Mutating a nanobody against a cyanobacterial HicB family protein

The binder covered a patch of a HicB family protein from Cyanophyceae where strands and a loop lay beside a helix lined with acidic and aromatic side chains. All structures and outcomes here were computed, with no measured affinities behind them.

Target: MLTYKGYTGNIEIDLDTGILFGRVLDIKDVITFQGQTVEEARQEFYNSIDDYLEFCEELGETPEQPLADQLTFQKTP

Starting nanobody: QVQLQESGGGLVQAGGSLRLSCAASGHTISNLNVGWFRQAPGKEREFVGAIAWIGGITSYADSVKDRFTISRDNAKNTVYLEMNNLKPEDTAVYYCAANDGLSFFLRFPSAYDYWGQGTQVTVSS

Predicted starting complex, target first:
Amino acid sequence: MLTYKGYTGNIEIDLDTGILFGRVLDIKDVITFQGQTVEEARQEFYNSIDDYLEFCEELGETPEQPLADQLTFQKTP
Amino acid sequence: QVQLQESGGGLVQAGGSLRLSCAASGHTISNLNVGWFRQAPGKEREFVGAIAWIGGITSYADSVKDRFTISRDNAKNTVYLEMNNLKPEDTAVYYCAANDGLSFFLRFPSAYDYWGQGTQVTVSS
């Protein structure tokens, strides 16, 4: 399980190619990354999160937060 | 280098179905992340759906979820967008787009390096 700036990601192996790949978990947007080594895949996970945050800023969109923010919005005591 | 050509657009009655094709040349589709976007008159281009080449991961806009399906046929070097239960608000020019990078943000147009010319879909009420 990869973590970066509050986001988590998985890593899997594509058995046909030997490529390591994954996606960012617990958000609606689909963000994927890959690498030929664990170090490359981890770096691409970091890059994907940094790029996602930058893109949201450029568009004036609020980045999705993992699951905890959804529970906060459902109820305000 | 990579060229994408959409086909299969046309006029259809509401409730009907169409299948769009995105044929690639200059690259094998099996190594491309492919997305579909659409632009209605007077509106911004919006995300429809996409398929990542590795892992078979797909994503769809909420407005088309459960009505549209993306599939890939590597033998024909083509990605399909199957559109069912079409509504007048689906009327737009539909574009396919592709990227071959190591990181991929399926929803964002800036993530795609190659774009087709578009095919018109018109849904009459």

Residues are numbered sequentially along each chain, not by an antibody scheme. Mutations were all in the nanobody, and each variant was compared with the parent, the best design up to that point.

1. I57V shortened a CDR2 side chain that lay against the target's Arg23 and Thr32. Computed binding hardly moved, so the parent stayed. Val57 touched the target's Val30 instead, perhaps an even trade of small contacts.

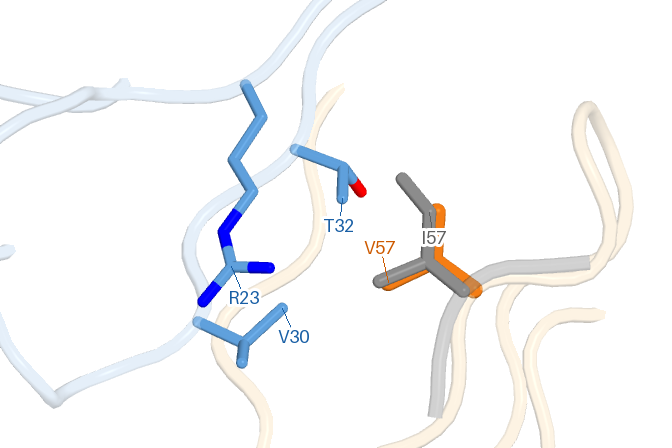
I57V beside the target's Arg23, Val30 and Thr32, with the old side chain in gray, the new one in orange and target residues in blue. Here and below, any dashes link polar atoms that lie close in one sampled model; only those that persist from model to model count as bonds in the text.

2. A52V and S110R came together. Ala52 in CDR2 had no steady target contact, and Ser110 in CDR3 only grazed the target's Phe55. The variant outperformed in silico and became the parent. Val52 rested on the target's Thr32, while Arg110 formed a salt bridge with its Glu58. Added packing and charge pairing could both have helped, and this variant could not separate them.

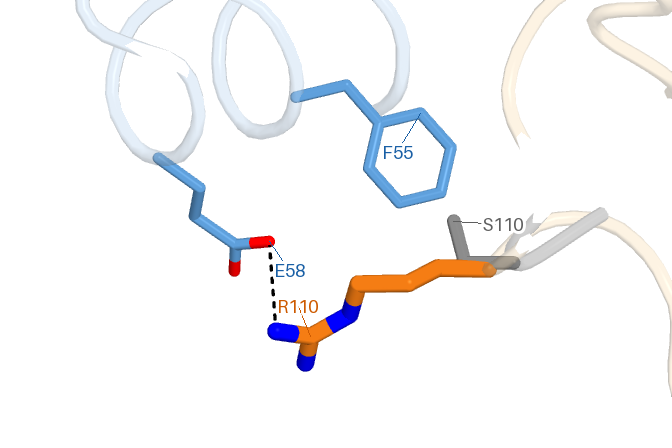
S110R with the target's Phe55 and Glu58.

3. F108L replaced a CDR3 ring that leaned on the target's Phe55 and Leu59. Predicted binding was about level, and Phe108 was kept. Leucine held only the Phe55 contact, suggesting that a smaller hydrophobic group could suffice here.

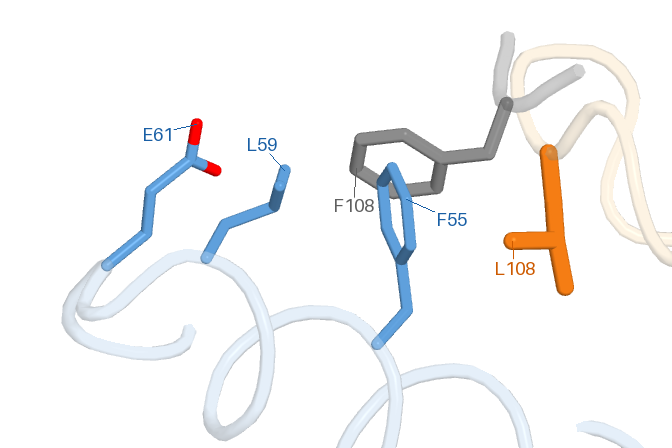
F108L with the target's Phe55, Leu59 and Glu61.

4. L102H changed a CDR3 residue that shared a backbone hydrogen bond with the target's Gln34 and packed against Gln34 and Glu44. Computed binding went down, and the mutation was dropped. His102 merely brushed these residues and nearby Thr32 and Phe33. Losing the backbone bond, which tied the loop to a target strand, was a plausible cause.

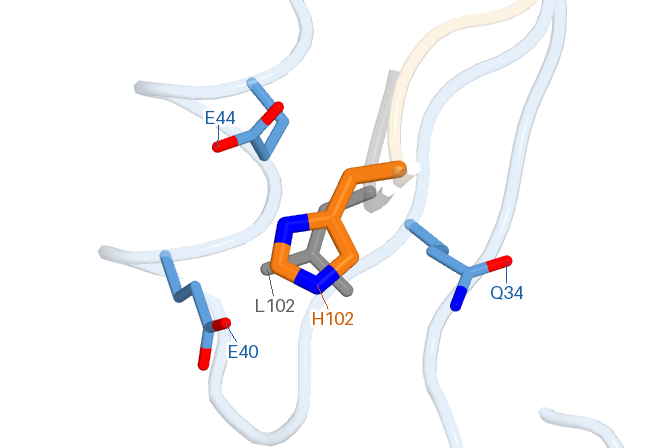
L102H with the target's Gln34, Glu40 and Glu44.

5. F105V shrank a CDR3 side chain that contacted the target's Asp29, Ile31, Tyr52 and Phe55. The result was a large predicted gain and a new parent. Val105 kept all but Asp29. Elsewhere, the binder's Trp53 gained a hydrogen bond to Gln34, Arg107 packed against Asp29, and Phe108 reached Tyr52. The ring may have been too bulky for this hydrophobic spot, keeping its neighbours from settling.

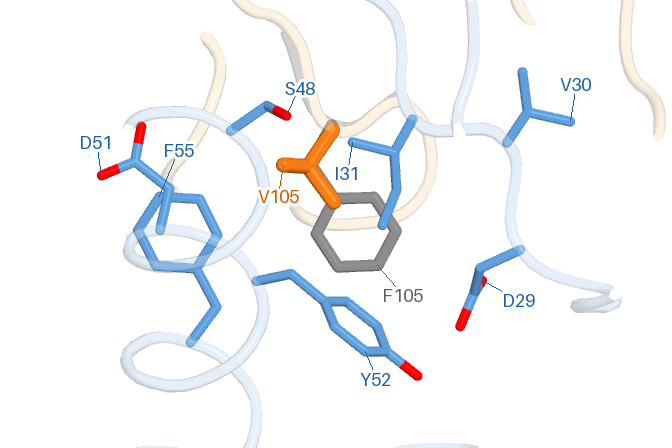
F105V among the target's Asp29, Val30, Ile31, Ser48, Asp51, Tyr52 and Phe55.

6. S103K replaced a CDR3 serine that hydrogen-bonded to the target's Glu44 and touched Ser48. Computed binding went up, and the lysine was carried forward. It gave up Glu44 but stretched along the target helix past Asn47 and Ser48 to form a salt bridge with Asp51. A long, positive side chain probably suited this acidic face better than a short hydroxyl.

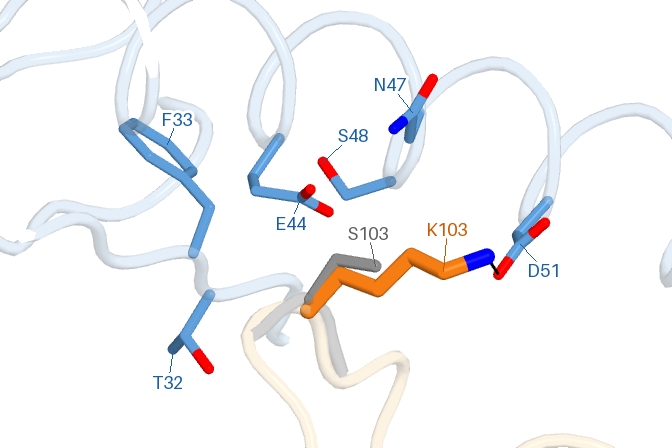
S103K with the target's Thr32, Phe33, Glu44, Asn47, Ser48 and Asp51.

7. N31T and L106P were paired. Asn31 in CDR1 had no lasting target contact, while Leu106 in CDR3 lay on the target's Val30 and shared a backbone hydrogen bond with it. The pair gave a predicted gain, and both were kept. Thr31 also stayed clear of the target. Pro106 still lay on Val30 but lost the bond, proline having no amide hydrogen. The contacts did not explain the gain, though proline may have stiffened the loop.

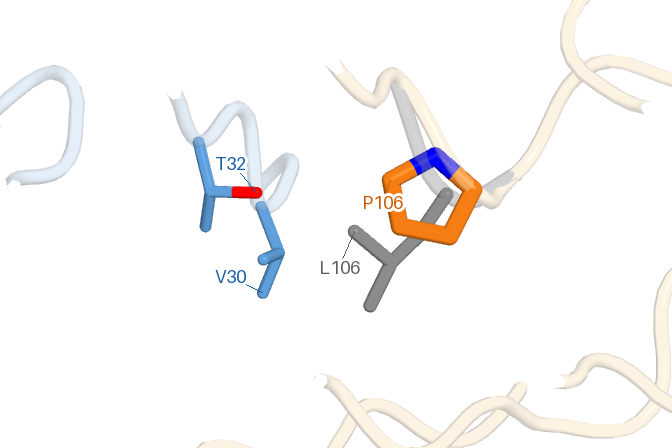
L106P with the target's Val30 and Thr32.

8. S59R and R110K altered CDR2's Ser59, which touched the target's Val30, and Arg110, which by now lay on Phe55 and made salt bridges with Glu54 and Glu58. The variant ran about even in silico and was not adopted. Arg59 added packing and a hydrogen bond to the backbone of the target's Lys28. Lys110 kept Phe55 and Glu58 but lost Glu54. Either both mutations mattered little or they offset each other.

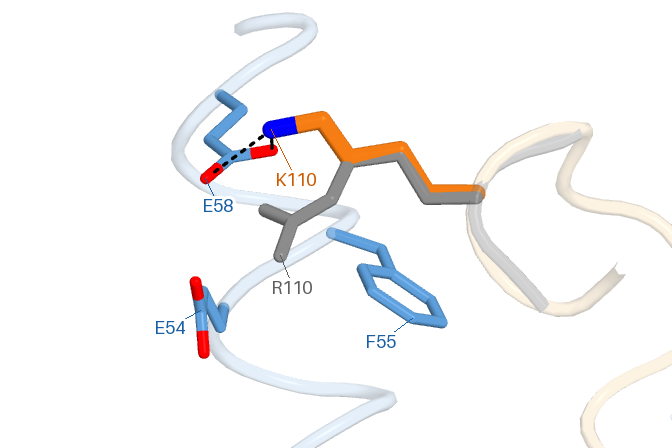
R110K with the target's Glu54, Phe55 and Glu58.

9. I57L and S59D both fell in CDR2, where Ile57 only skimmed the target's Arg23, Val30 and Thr32, and Ser59 touched Val30. There was no clear change in computed binding, and the parent stood. Leu57 settled against Arg23 and Val30, and Asp59 kept the Val30 contact. Both positions seemed fairly permissive.

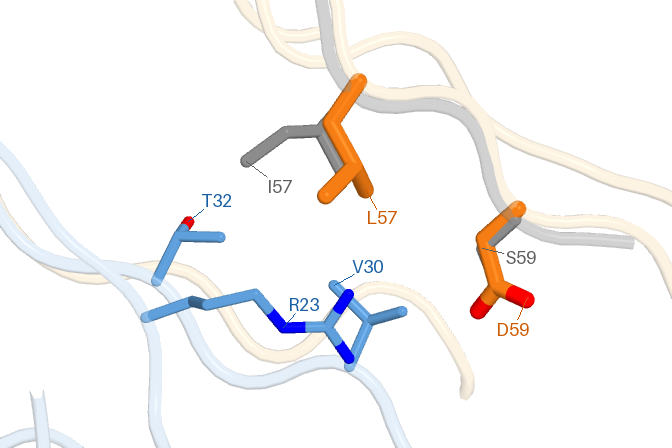
I57L and S59D with the target's Arg23, Val30 and Thr32.

10. F104Q changed a CDR3 residue whose only steady target contact was a backbone hydrogen bond with Thr32. The variant underperformed in silico and was set aside. Gln104 kept that bond and added another to Thr32, while the binder's Trp53 lost its bond to Gln34. The ring's own contacts did not account for the result, but it may have supported the shape of the binding loops.

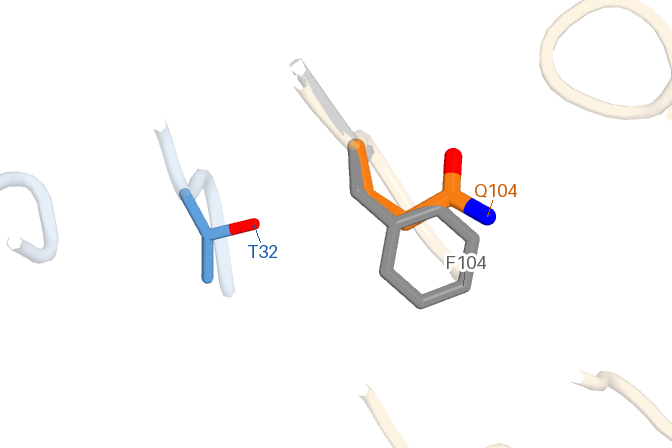
F104Q with the target's Thr32.

11. R110G removed the side chain that covered the target's Phe55 and paired with Glu54 and Glu58. Computed binding fell sharply, so Arg110 stayed. Glycine barely reached the target's Leu59. Farther off, the binder's Trp53 and Leu102 both lost their hydrogen bonds to Gln34, although Lys103 gained bonds to Thr32. A grip on the helix here seemed to steady the wider interface.

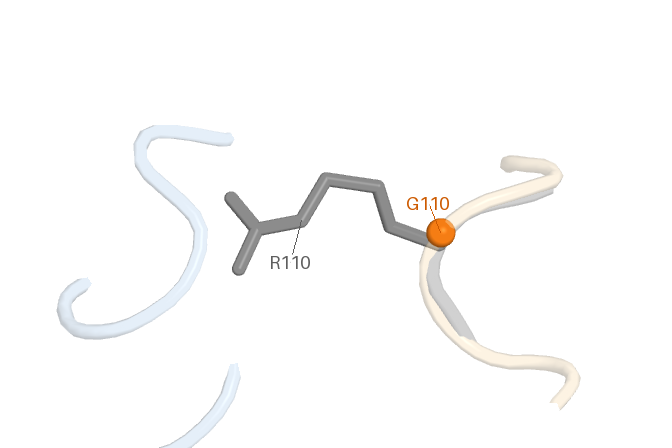
R110G, with the old binder laid onto the new pose and no target residue near enough to be drawn.

12. V105L and R110H changed Val105, seated on the target's Ile31, Tyr52 and Phe55, and Arg110, with its Phe55 contact and glutamate salt bridges. Predicted binding was essentially unchanged, and the parent was retained. Leu105 kept valine's partners and added Ser48 and Asp51. His110 lay on Phe55 without any salt bridge. Covering Phe55 may have mattered more than charge, or the leucine may have made up for the missing bridges.

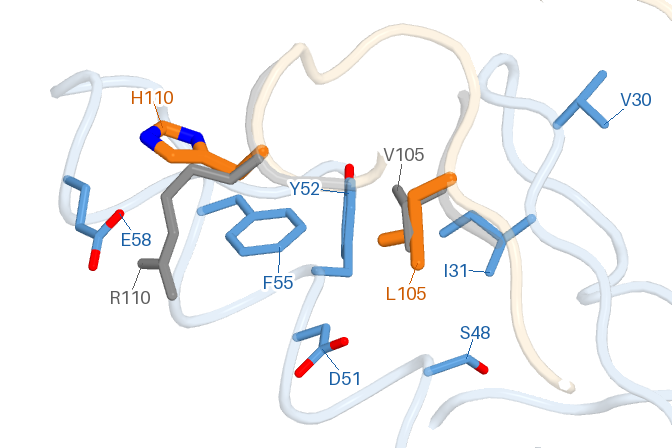
V105L and R110H with the target's Val30, Ile31, Ser48, Asp51, Tyr52, Phe55 and Glu58.

13. R110S restored the starting serine in place of the arginine that engaged the target's Glu54, Phe55 and Glu58. A large predicted loss followed, and the reversion was rejected. Ser110 hydrogen-bonded to the target's Glu61 instead, and the pose shifted. Despite some new CDR2 contacts, the binder's Trp53 lost Ile19 and its bond to Gln34, and Ile54 lost Asp14. Like glycine, serine was probably too short to hold the helix.

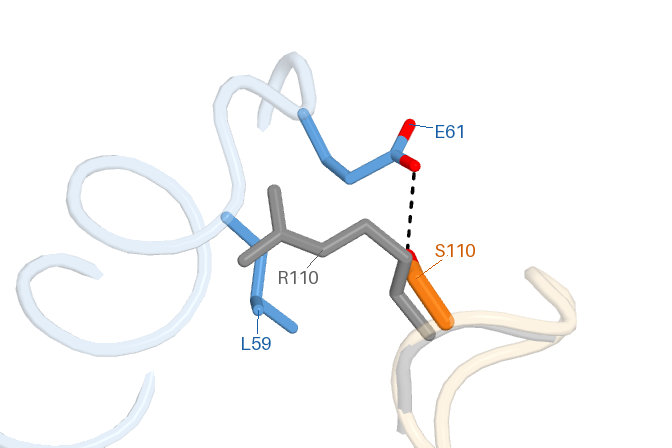
R110S with the target's Leu59 and Glu61, the old binder laid onto the new pose.

14. F104T and F108Y replaced Phe104, backbone-bonded to the target's Thr32, and Phe108, nestled among its Tyr52, Phe55, Cys56 and Leu59. The variant underperformed badly in silico, and neither mutation was kept. Thr104 preserved the backbone bond, while Tyr108 lost Cys56 and hydrogen-bonded to the target's Glu61. Removing the ring at 104 was a suspect, given F104Q, but a hydroxyl in the hydrophobic patch could also have contributed.

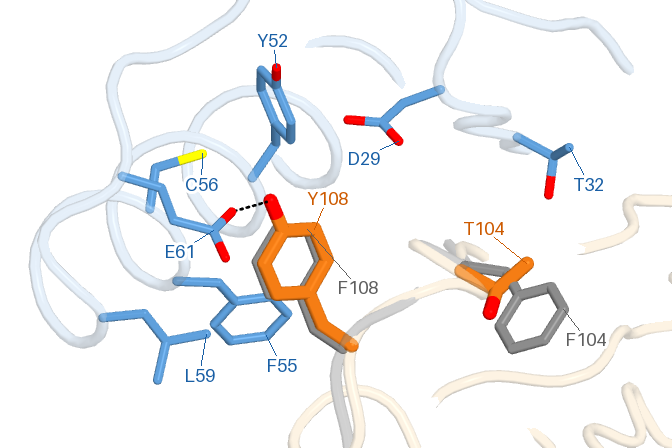
F104T and F108Y with the target's Asp29, Thr32, Tyr52, Phe55, Cys56, Leu59 and Glu61.

15. L102D came with R110K. Leu102 had been backbone-bonded to the target's Gln34 and packed against Gln34, Glu40 and Glu44, while Arg110 held Glu54, Phe55 and Glu58. Computed binding stayed about the same, as did the parent. Asp102 sat near the like-charged Glu44 but, unlike histidine, kept the backbone bond, and it added another bond to Gln34. Lys110 again held Phe55 and Glu58. The link to Gln34 seemed more important than hydrophobicity at 102.

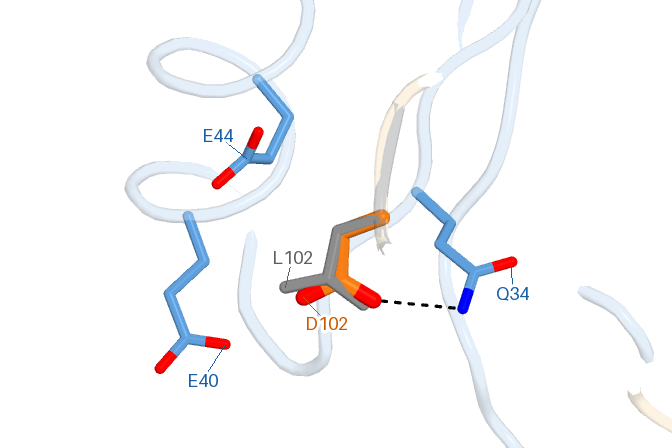
L102D with the target's Gln34, Glu40 and Glu44.

16. F104L put an aliphatic side chain on the residue backbone-bonded to the target's Thr32. This brought a predicted loss, so Phe104 remained. Leu104 kept the bond and added another, but the binder's Val105 lost Phe55, Arg107 lost its packing on Asp29, and Arg110 lost its bridge to Glu54. Hydrophobicity alone apparently could not replace the ring, which may have braced CDR3.

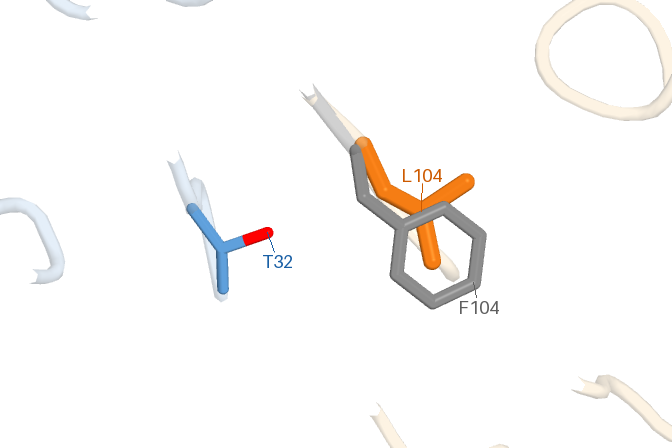
F104L with the target's Thr32.

The best design overall was variant 7, carrying N31T, A52V, S103K, F105V, L106P and S110R. It far outperformed the starting nanobody in silico, and its interface was predicted with confidence.

Final nanobody: QVQLQESGGGLVQAGGSLRLSCAASGHTISTLNVGWFRQAPGKEREFVGAIVWIGGITSYADSVKDRFTISRDNAKNTVYLEMNNLKPEDTAVYYCAANDGLKFVPRFPRAYDYWGQGTQVTVSS

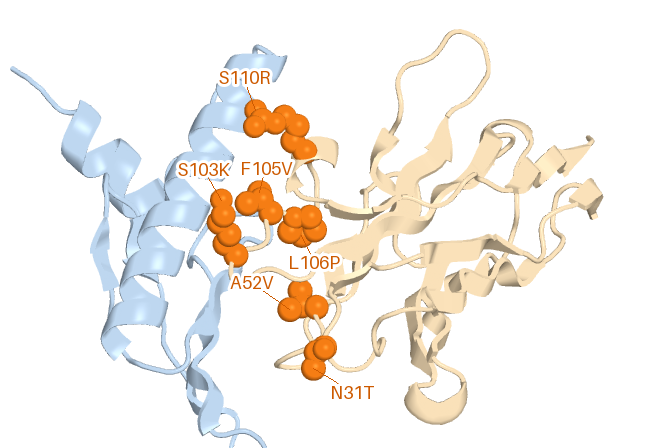
The whole final complex, with the target in pale blue, the binder in pale orange and side chains that differ from the start as orange spheres.

For this target, the predictions favored a CDR3 that gripped both strand and helix. Binder positions 102 and 104 made backbone bonds to the target's Gln34 and Thr32, with phenylalanine preferred at 104. An aliphatic residue at 105 and a hydrophobic one at 108 covered the target's Ile31, Tyr52 and Phe55. Around them, positive side chains met target carboxylates: Lys103 with Asp51, Arg107 with Asp29 and Glu61, and Arg110 with Glu54 and Glu58. Position 110 needed enough reach to lie on Phe55, with lysine and histidine tolerated in paired mutations.

In CDR2, Trp53 and Ile54 covered the target's strands around Ile19, though neither they nor Arg107 were varied, and positions 57 and 59 showed little preference. The predictions argued against histidine at 102, losing the ring at 104, phenylalanine at 105, and glycine or serine at 110.